The target is a single-stranded DNA-binding protein from Oscillospiraceae, possibly represented here by one domain. Proteins of this family coat exposed DNA strands during replication and repair.

Target sequence: MLNVSVLMGRMVSDPELKHTPKGVAVSTFSIAVDRDYKKEGQSRETDFLDVVCWRHNAEYACKYFRKGQLIAVKGSIQTRTYTDTNGDKRKAVEIVAGDVYAASFPKKDTEKANAEQ

The starting binder is a 67-residue minibinder with two helices joined by a loop: SNEEVLASLMKQLAKFTRYFAEFMAENPADDDDDDDPEIAEMRAVMTRDKTAFSKDMKELMDAVRNQ

Folding the sequences together gives this model.
Amino acid sequence: MLNVSVLMGRMVSDPELKHTPKGVAVSTFSIAVDRDYKKEGQSRETDFLDVVCWRHNAEYACKYFRKGQLIAVKGSIQTRTYTDTNGDKRKAVEIVAGDVYAASFPKKDTEKANAEQ
Amino acid sequence: SNEEVLASLMKQLAKFTRYFAEFMAENPADDDDDDDPEIAEMRAVMTRDKTAFSKDMKELMDAVRNQ
């Protein structure tokens, strides 16, 4: 079955490298994807999408990707069920990366702006 | 439609390519051996990823055209 997602967005935070009990590398992070269309009188809408990287993709992302950096992801949309703190069954939607790409390196404009204020 | 999908993929590829060109213009490679190792690694990473992204987008566009 065909399940392909291509995304370009900015890292919300620095990625964190973790390992499963069996030692498999994994990193989960969010990207902010702005919509191309903005209606007059409205703020531009942004989608926050969760990306899961396994093995070499996790290590690559953690080595090269930083908060604010523009990246591209080619992967598949997958769902995961879990029980929340209230005991309710919930569904998470995640992008499981097949490939990740550095589209830019940040100029630290966001960090400069925050530091100057 | 297939035309809208193809246009979107072409727009993403063009946008990625523009960011790549901007980085390379700001960080040119010279024959000088004093090149900053971090910048040299960034150039290598971006060159590899631009090549891979271009190939993957073209393959996806071909798949869309063949439906």

The site spans a strand surface that includes Val6, Met8, Ala72 and Tyr101, a helix bearing Tyr60, Lys63 and Tyr64, and a loop running from Ala103 to Pro106. Three-letter names denote target residues unless assigned to the binder, and all mutations are in the binder. None of these binders has been made or assayed, so every structure and binding effect is a computed prediction.

## Variant 1

Phenylalanine 16 to leucine is combined with leucine 60 to tryptophan. In the starting design, the first-helix phenylalanine lies against Met8, Ala72, Tyr101, Ala102 and Ala103, and the second-helix leucine rests on Val4.

The variant is predicted to bind far worse, with no reliable placement on the target. Loss of a central ring or crowding near Val4 could each be responsible.

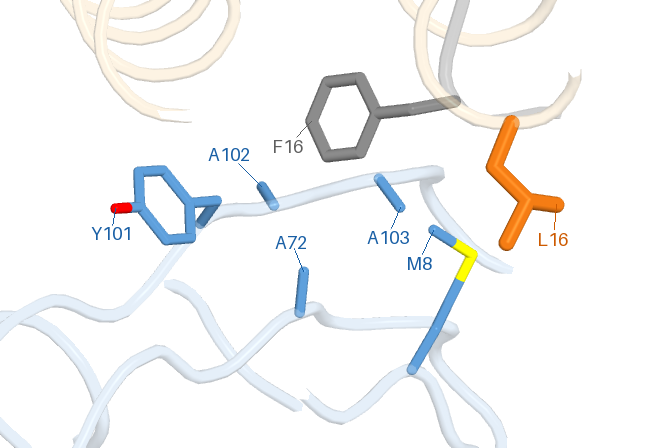
Phenylalanine 16 to leucine, overlaid on the earlier pose near Met8, Ala72 and Tyr101, with the old side chain gray, the new one orange and target residues blue. These views use one predicted model apiece and draw its polar contacts as dashes; the text goes by what most predictions agree on, which may be fewer bonds.

## Variant 2

The mutations are glutamine 12 to tryptophan and aspartate 56 to leucine. The glutamine only grazes Val6 and Met8, while the aspartate hydrogen-bonds to Tyr101 despite the nearby like charge of Asp99.

Predicted affinity is much lower, and the binding mode becomes uncertain. Tryptophan may be too bulky, and leucine cannot make the hydrogen bond, but the effects are not separated.

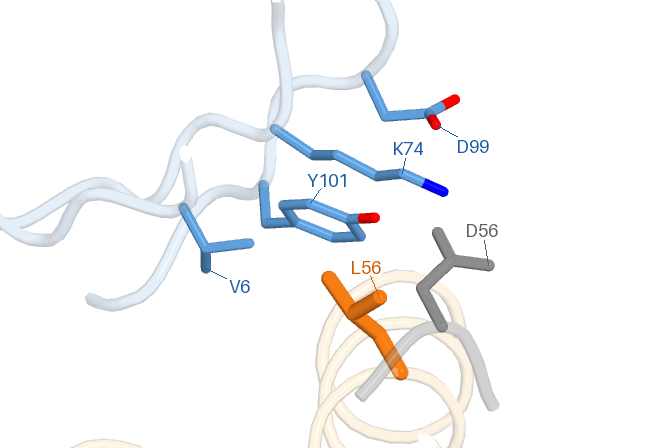
Aspartate 56 to leucine, shown with Val6, Lys74, Asp99 and Tyr101.

## Variant 3

This variant carries lysine 11 to arginine, lysine 15 to alanine, phenylalanine 16 to histidine and methionine 46 to leucine. Beforehand, position 11 brushes Asp36, position 15 contacts Met8, position 16 covers the patch between Met8 and Ala103, and position 46 meets Ser104 and Phe105.

Predicted affinity is about the same, so the starting design remains the current lead. Histidine keeps Met8 and Ala103 and hydrogen-bonds to the Ala102 backbone, but loses Ala72 and Tyr101. Arginine forms a salt bridge with Asp36, leucine adds Ala102 and Ala103, and alanine hardly reaches Met8. Gains and losses may cancel.

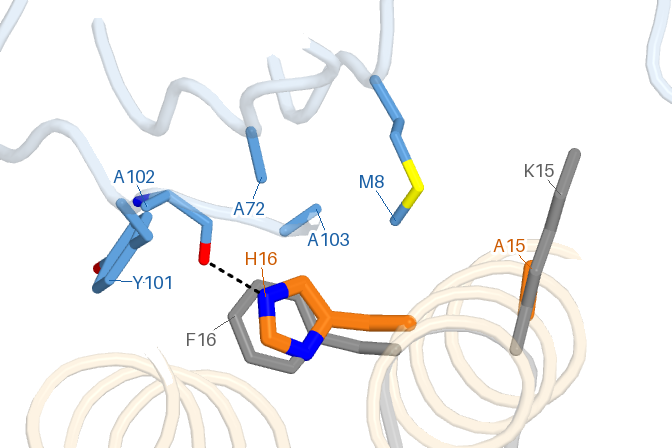
Phenylalanine 16 to histidine and lysine 15 to alanine, shown with Met8, Ala72 and Tyr101 to Ala103.

## Variant 4

Two second-helix mutations are paired, alanine 52 to lysine and asparagine 66 to serine. The alanine touches Tyr101, and the asparagine has no stable target contact.

The modelled interaction gets stronger, and this variant becomes the current lead. Lysine lies along Tyr101 and forms a salt bridge with Asp99, a sensible place for positive charge given the binder's neighboring Asp56. Serine stays off the target, making lysine the likelier contributor, although neither is tried alone.

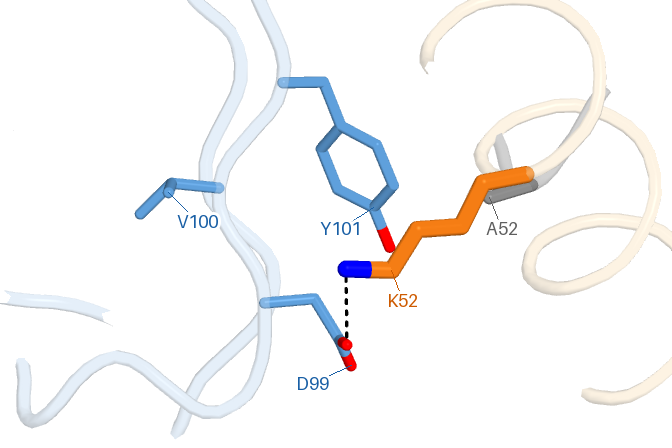
Alanine 52 to lysine, shown with Asp99, Val100 and Tyr101.

## Variant 5

The single mutation is aspartate 33 to proline, at a position in the connecting loop with no lasting target contact.

This design is predicted to bind far worse. Proline also makes no contact, yet the binder shifts, and its Phe16 loses Ala72 and Tyr101 while its Lys15 leaves Met8. Proline restricts backbone geometry and may alter how the loop positions the helices.

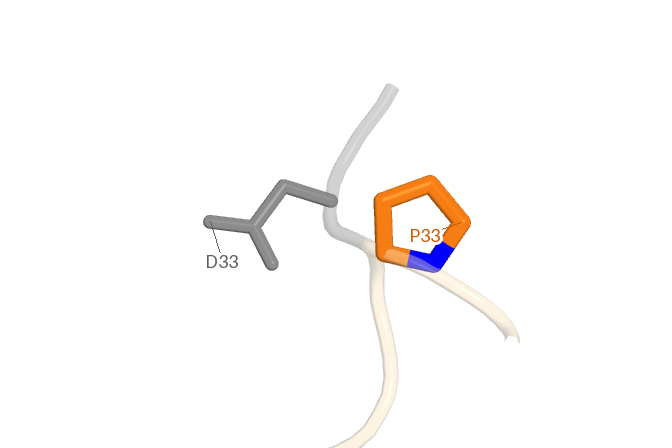
Aspartate 33 to proline, with no target residue near enough to draw.

## Variant 6

Leucine 60 to arginine replaces the side chain that rests on Val4.

The modelled interaction gets much weaker, and no dependable pose emerges. Together with the tryptophan in variant 1, this suggests that the position needs a hydrophobic residue of moderate size, whether to meet Val4 or to support the binder's own fold.

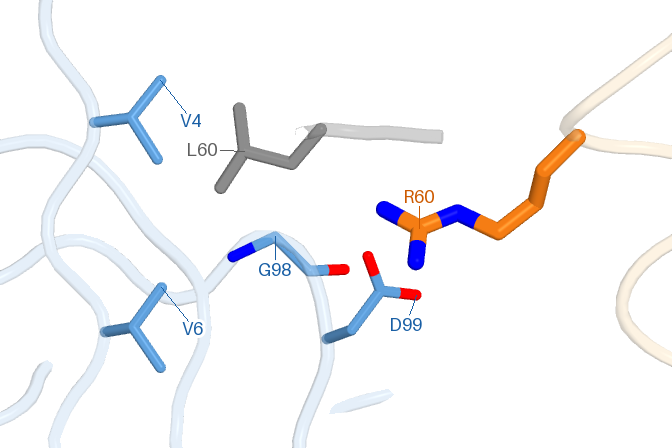
Leucine 60 to arginine, overlaid on the earlier pose near Val4, Val6 and Asp99.

## Variant 7

Phenylalanine 16 to glutamine changes the residue spanning Met8, Ala72 and Tyr101 to Ala103.

Predicted affinity is far lower. The binder moves, and glutamine retains only a glancing contact with Met8. A flexible polar chain probably cannot cover this largely nonpolar patch. Histidine is tolerated in variant 3, albeit alongside other mutations, which hints that a flat ring matters.

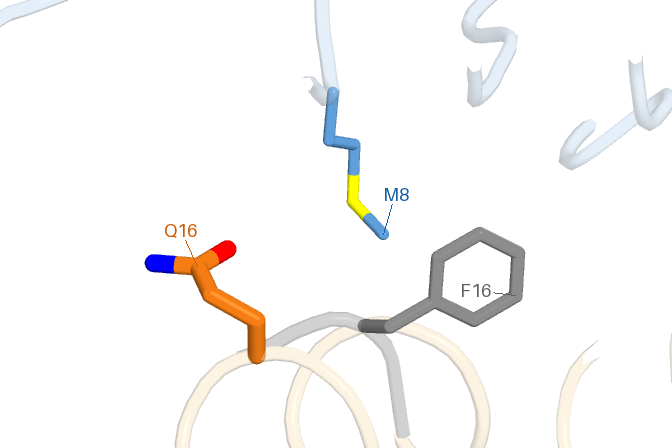
Phenylalanine 16 to glutamine near Met8, with the earlier binder overlaid on the new pose.

## Variant 8

Glutamate 41 to aspartate accompanies arginine 48 to methionine. In the current lead, the glutamate packs against and hydrogen-bonds to Tyr64, while the arginine only skims Tyr60 and Tyr64.

The variant is predicted to bind worse. Methionine settles against Tyr60, but aspartate loses steady contact with the target. Being one carbon shorter than glutamate, it plausibly fails to reach Tyr64, though the methionine may share responsibility.

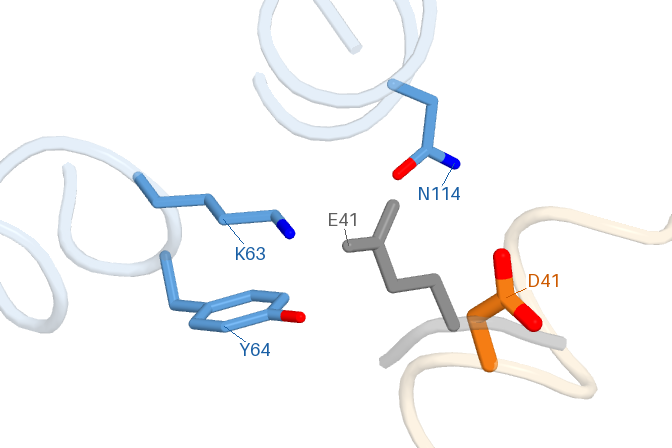
Glutamate 41 to aspartate, shown with Lys63, Tyr64 and Asn114.

## Variant 9

Phenylalanine 23 to alanine alters a residue late in the first helix that lies against Phe105.

Predicted affinity is higher, and the variant becomes the current lead. Alanine still touches Phe105, now joined by the binder's Met24 and Asn27, and the binder's Glu41 gains a salt bridge with Lys63. Removing the ring apparently lets the end of the helix close around Phe105.

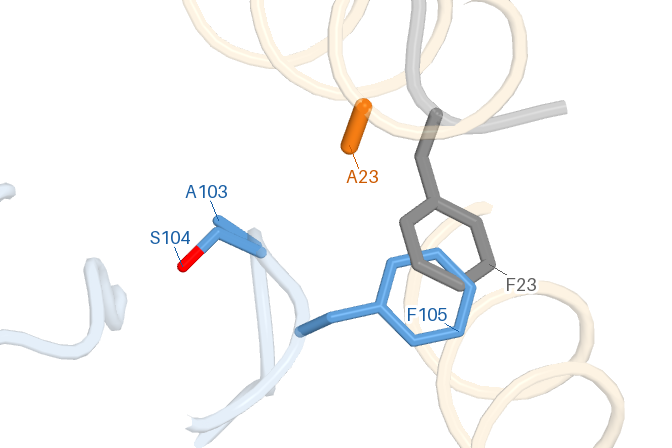
Phenylalanine 23 to alanine, shown with Ala103, Ser104 and Phe105.

## Variant 10

Here phenylalanine 20 to isoleucine is paired with methionine 57 to valine. The phenylalanine has marginal contact with Ala103, and the methionine packs against Val6.

The modelled interaction gets weaker. Isoleucine engages Ala103, but the binder's Met46 loses that residue, and valine does not reach Val6. Shortening position 57 is a plausible cause, though it is not isolated.

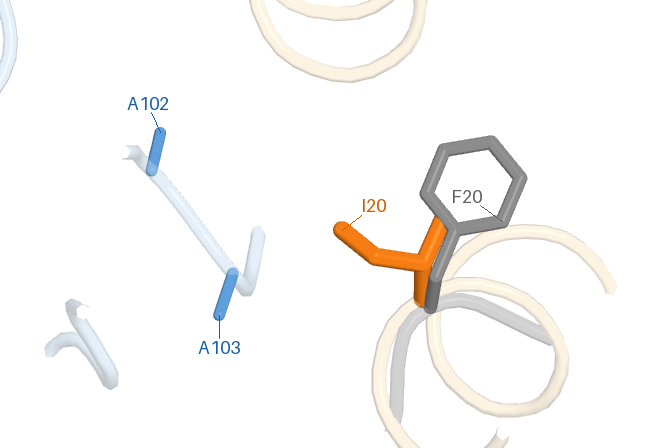
Phenylalanine 20 to isoleucine, shown with Ala102 and Ala103.

## Variant 11

The mutations are glutamine 12 to isoleucine, tyrosine 19 to alanine, phenylalanine 20 to valine and methionine 46 to leucine. In the current lead, position 12 touches Met8, position 19 covers Met8 and Leu70, position 20 grazes Ala103, and position 46 lies along Ala102 to Phe105.

This combination is predicted to bind better and becomes the current lead. Isoleucine spreads across Val6, Leu7 and Met8, valine packs against Ala103, and leucine preserves the methionine's contacts. Alanine 19 makes only faint contact, while the binder's Ala23 adds Ser104. Compact nonpolar residues may seat the first helix more snugly, but no single mutation can be credited.

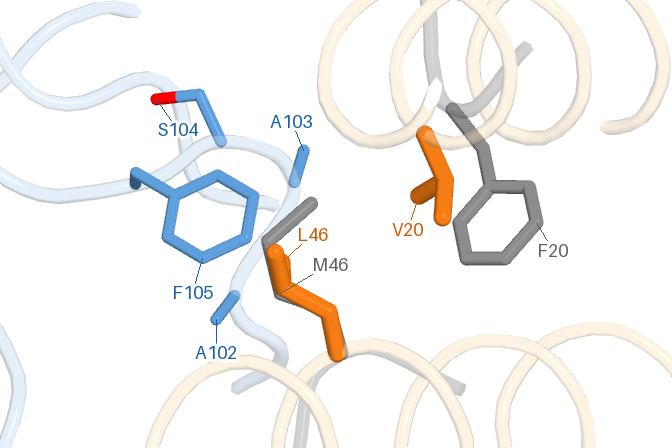
Methionine 46 to leucine and phenylalanine 20 to valine, shown with Ala102 to Phe105.

## Variant 12

Methionine 10 to arginine is combined with lysine 11 to arginine. The methionine has no persistent target contact, and the lysine forms a salt bridge with Asp36.

Predicted affinity is essentially unchanged, and the current lead stands. Position 10 stays off the target and position 11 keeps its salt bridge, suggesting that either basic residue suits Asp36.

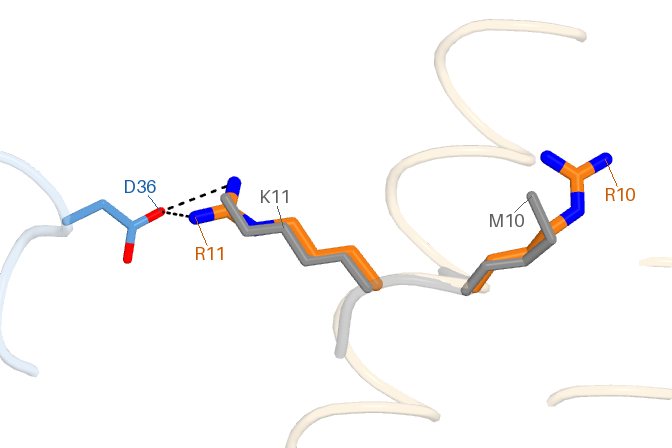
Lysine 11 to arginine and methionine 10 to arginine, shown with Asp36.

## Variant 13

Lysine 15 to alanine truncates a side chain that now both contacts Met8 and pairs with Asp36.

The modelled interaction is about as strong as before, and the mutation is not retained. The salt bridge disappears and Met8 is only brushed. These contacts seem dispensable, perhaps because the binder's Lys11 also pairs with Asp36.

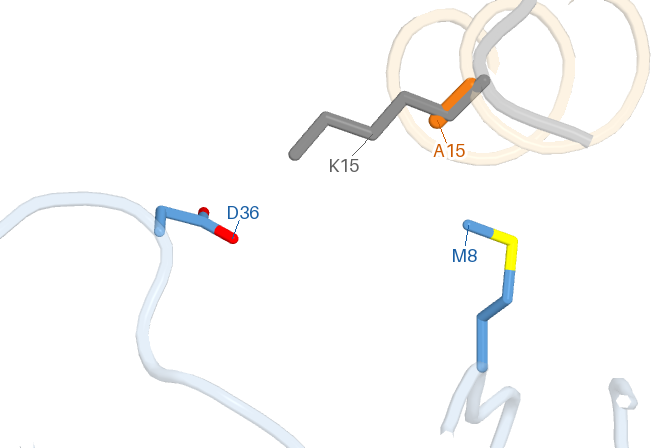
Lysine 15 to alanine, shown with Met8 and Asp36.

## Variant 14

Lysine 15 to alanine returns with aspartate 31 to arginine. The lysine meets Met8 and Asp36, while the aspartate sits in the loop without steady target contact.

The variant is predicted to bind about as well as the current lead, which is kept. Alanine touches Met8 and arginine finds no target partner, so this loop position appears to tolerate charge reversal.

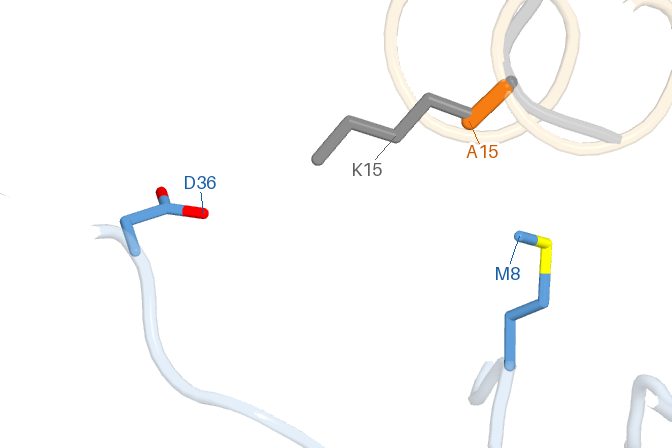
Lysine 15 to alanine in variant 14, shown with Met8 and Asp36.

## Variant 15

The mutations are glutamate 41 to glutamine and leucine 46 to glutamine. The glutamate forms a salt bridge with Lys63 and a hydrogen bond with Tyr64, and the leucine lines Ala102 to Phe105.

Predicted affinity is much lower, with no well-defined complex. One mutation removes the charge facing Lys63 and the other puts an amide into a mostly nonpolar contact, and either could explain the loss.

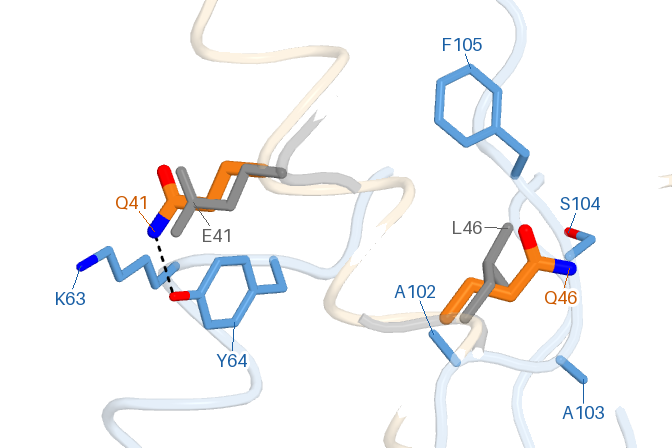
Leucine 46 to glutamine and glutamate 41 to glutamine, shown with Lys63, Tyr64 and Ala102 to Phe105.

## Variant 16

This variant combines leucine 9 to tyrosine, isoleucine 12 to phenylalanine, arginine 43 to glutamate and valine 45 to methionine. The original residues respectively graze Val6, cover Val6 to Met8, touch Phe105 and rest on Tyr64.

The modelled interaction gets much weaker. Tyrosine makes no stable contact, phenylalanine and glutamate keep their predecessors' partners, and methionine adds Tyr60 and Ala102. However, the binder's Lys11 loses Asp36, and its Ala23 and Met24 leave Phe105. Added bulk may displace the first helix, although the contacts do not identify which mutation is responsible.

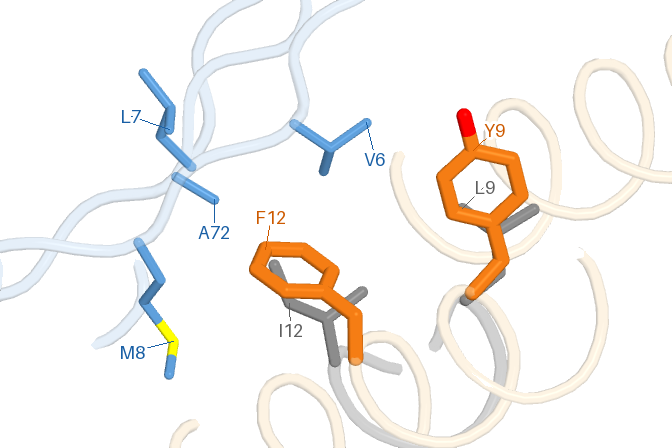
Isoleucine 12 to phenylalanine and leucine 9 to tyrosine, shown with Val6, Leu7, Met8 and Ala72.

## What the predictions favor

The best design is variant 11, which also carries the mutations of variants 4 and 9. It has a confidently modelled interface and is predicted to bind far better than the starting design.

Final sequence: SNEEVLASLMKILAKFTRAVAEAMAENPADDDDDDDPEIAEMRAVLTRDKTKFSKDMKELMDAVRSQ

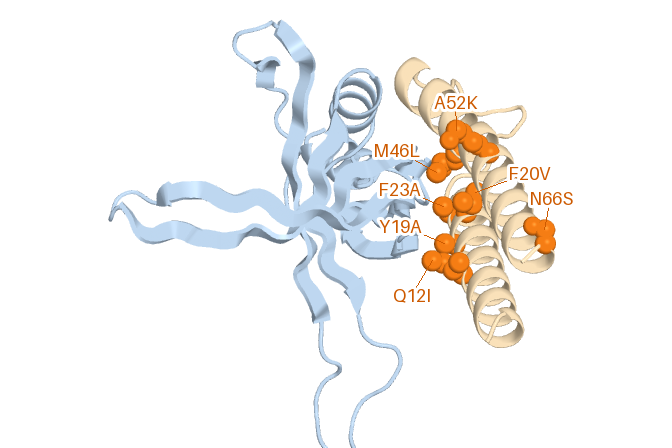
The final complex, with the target pale blue, the binder pale orange and side chains that differ from the start as orange spheres.

The predictions favor a nonpolar center built on the binder's Phe16, with its Phe53 also covering Ala72 and Tyr101. Around this, the binder's Ile12, Met57 and Leu60 suit the Val4 to Met8 stretch, and leucine or methionine at position 46 suits Ala102 to Phe105. Alanine is preferred to phenylalanine at position 23, and small residues at 19 and 20 are favored as part of a combination.

At the edges, the models favor binder Glu41 facing Lys63 and Tyr64, Lys52 facing Asp99, and a basic residue at 11 facing Asp36. The binder's Asp49 and Asp56 supply hydrogen bonds to Tyr60 and Tyr101, respectively, while positions 10, 15 and 31 appear permissive.

The clearest changes to avoid are glutamine at binder position 16, arginine at 60 and proline at 33. Evidence from combined mutations also argues against aromatic bulk at 12, a polar residue at 46, a shorter side chain at 57, and shortening or neutralizing the glutamate at 41.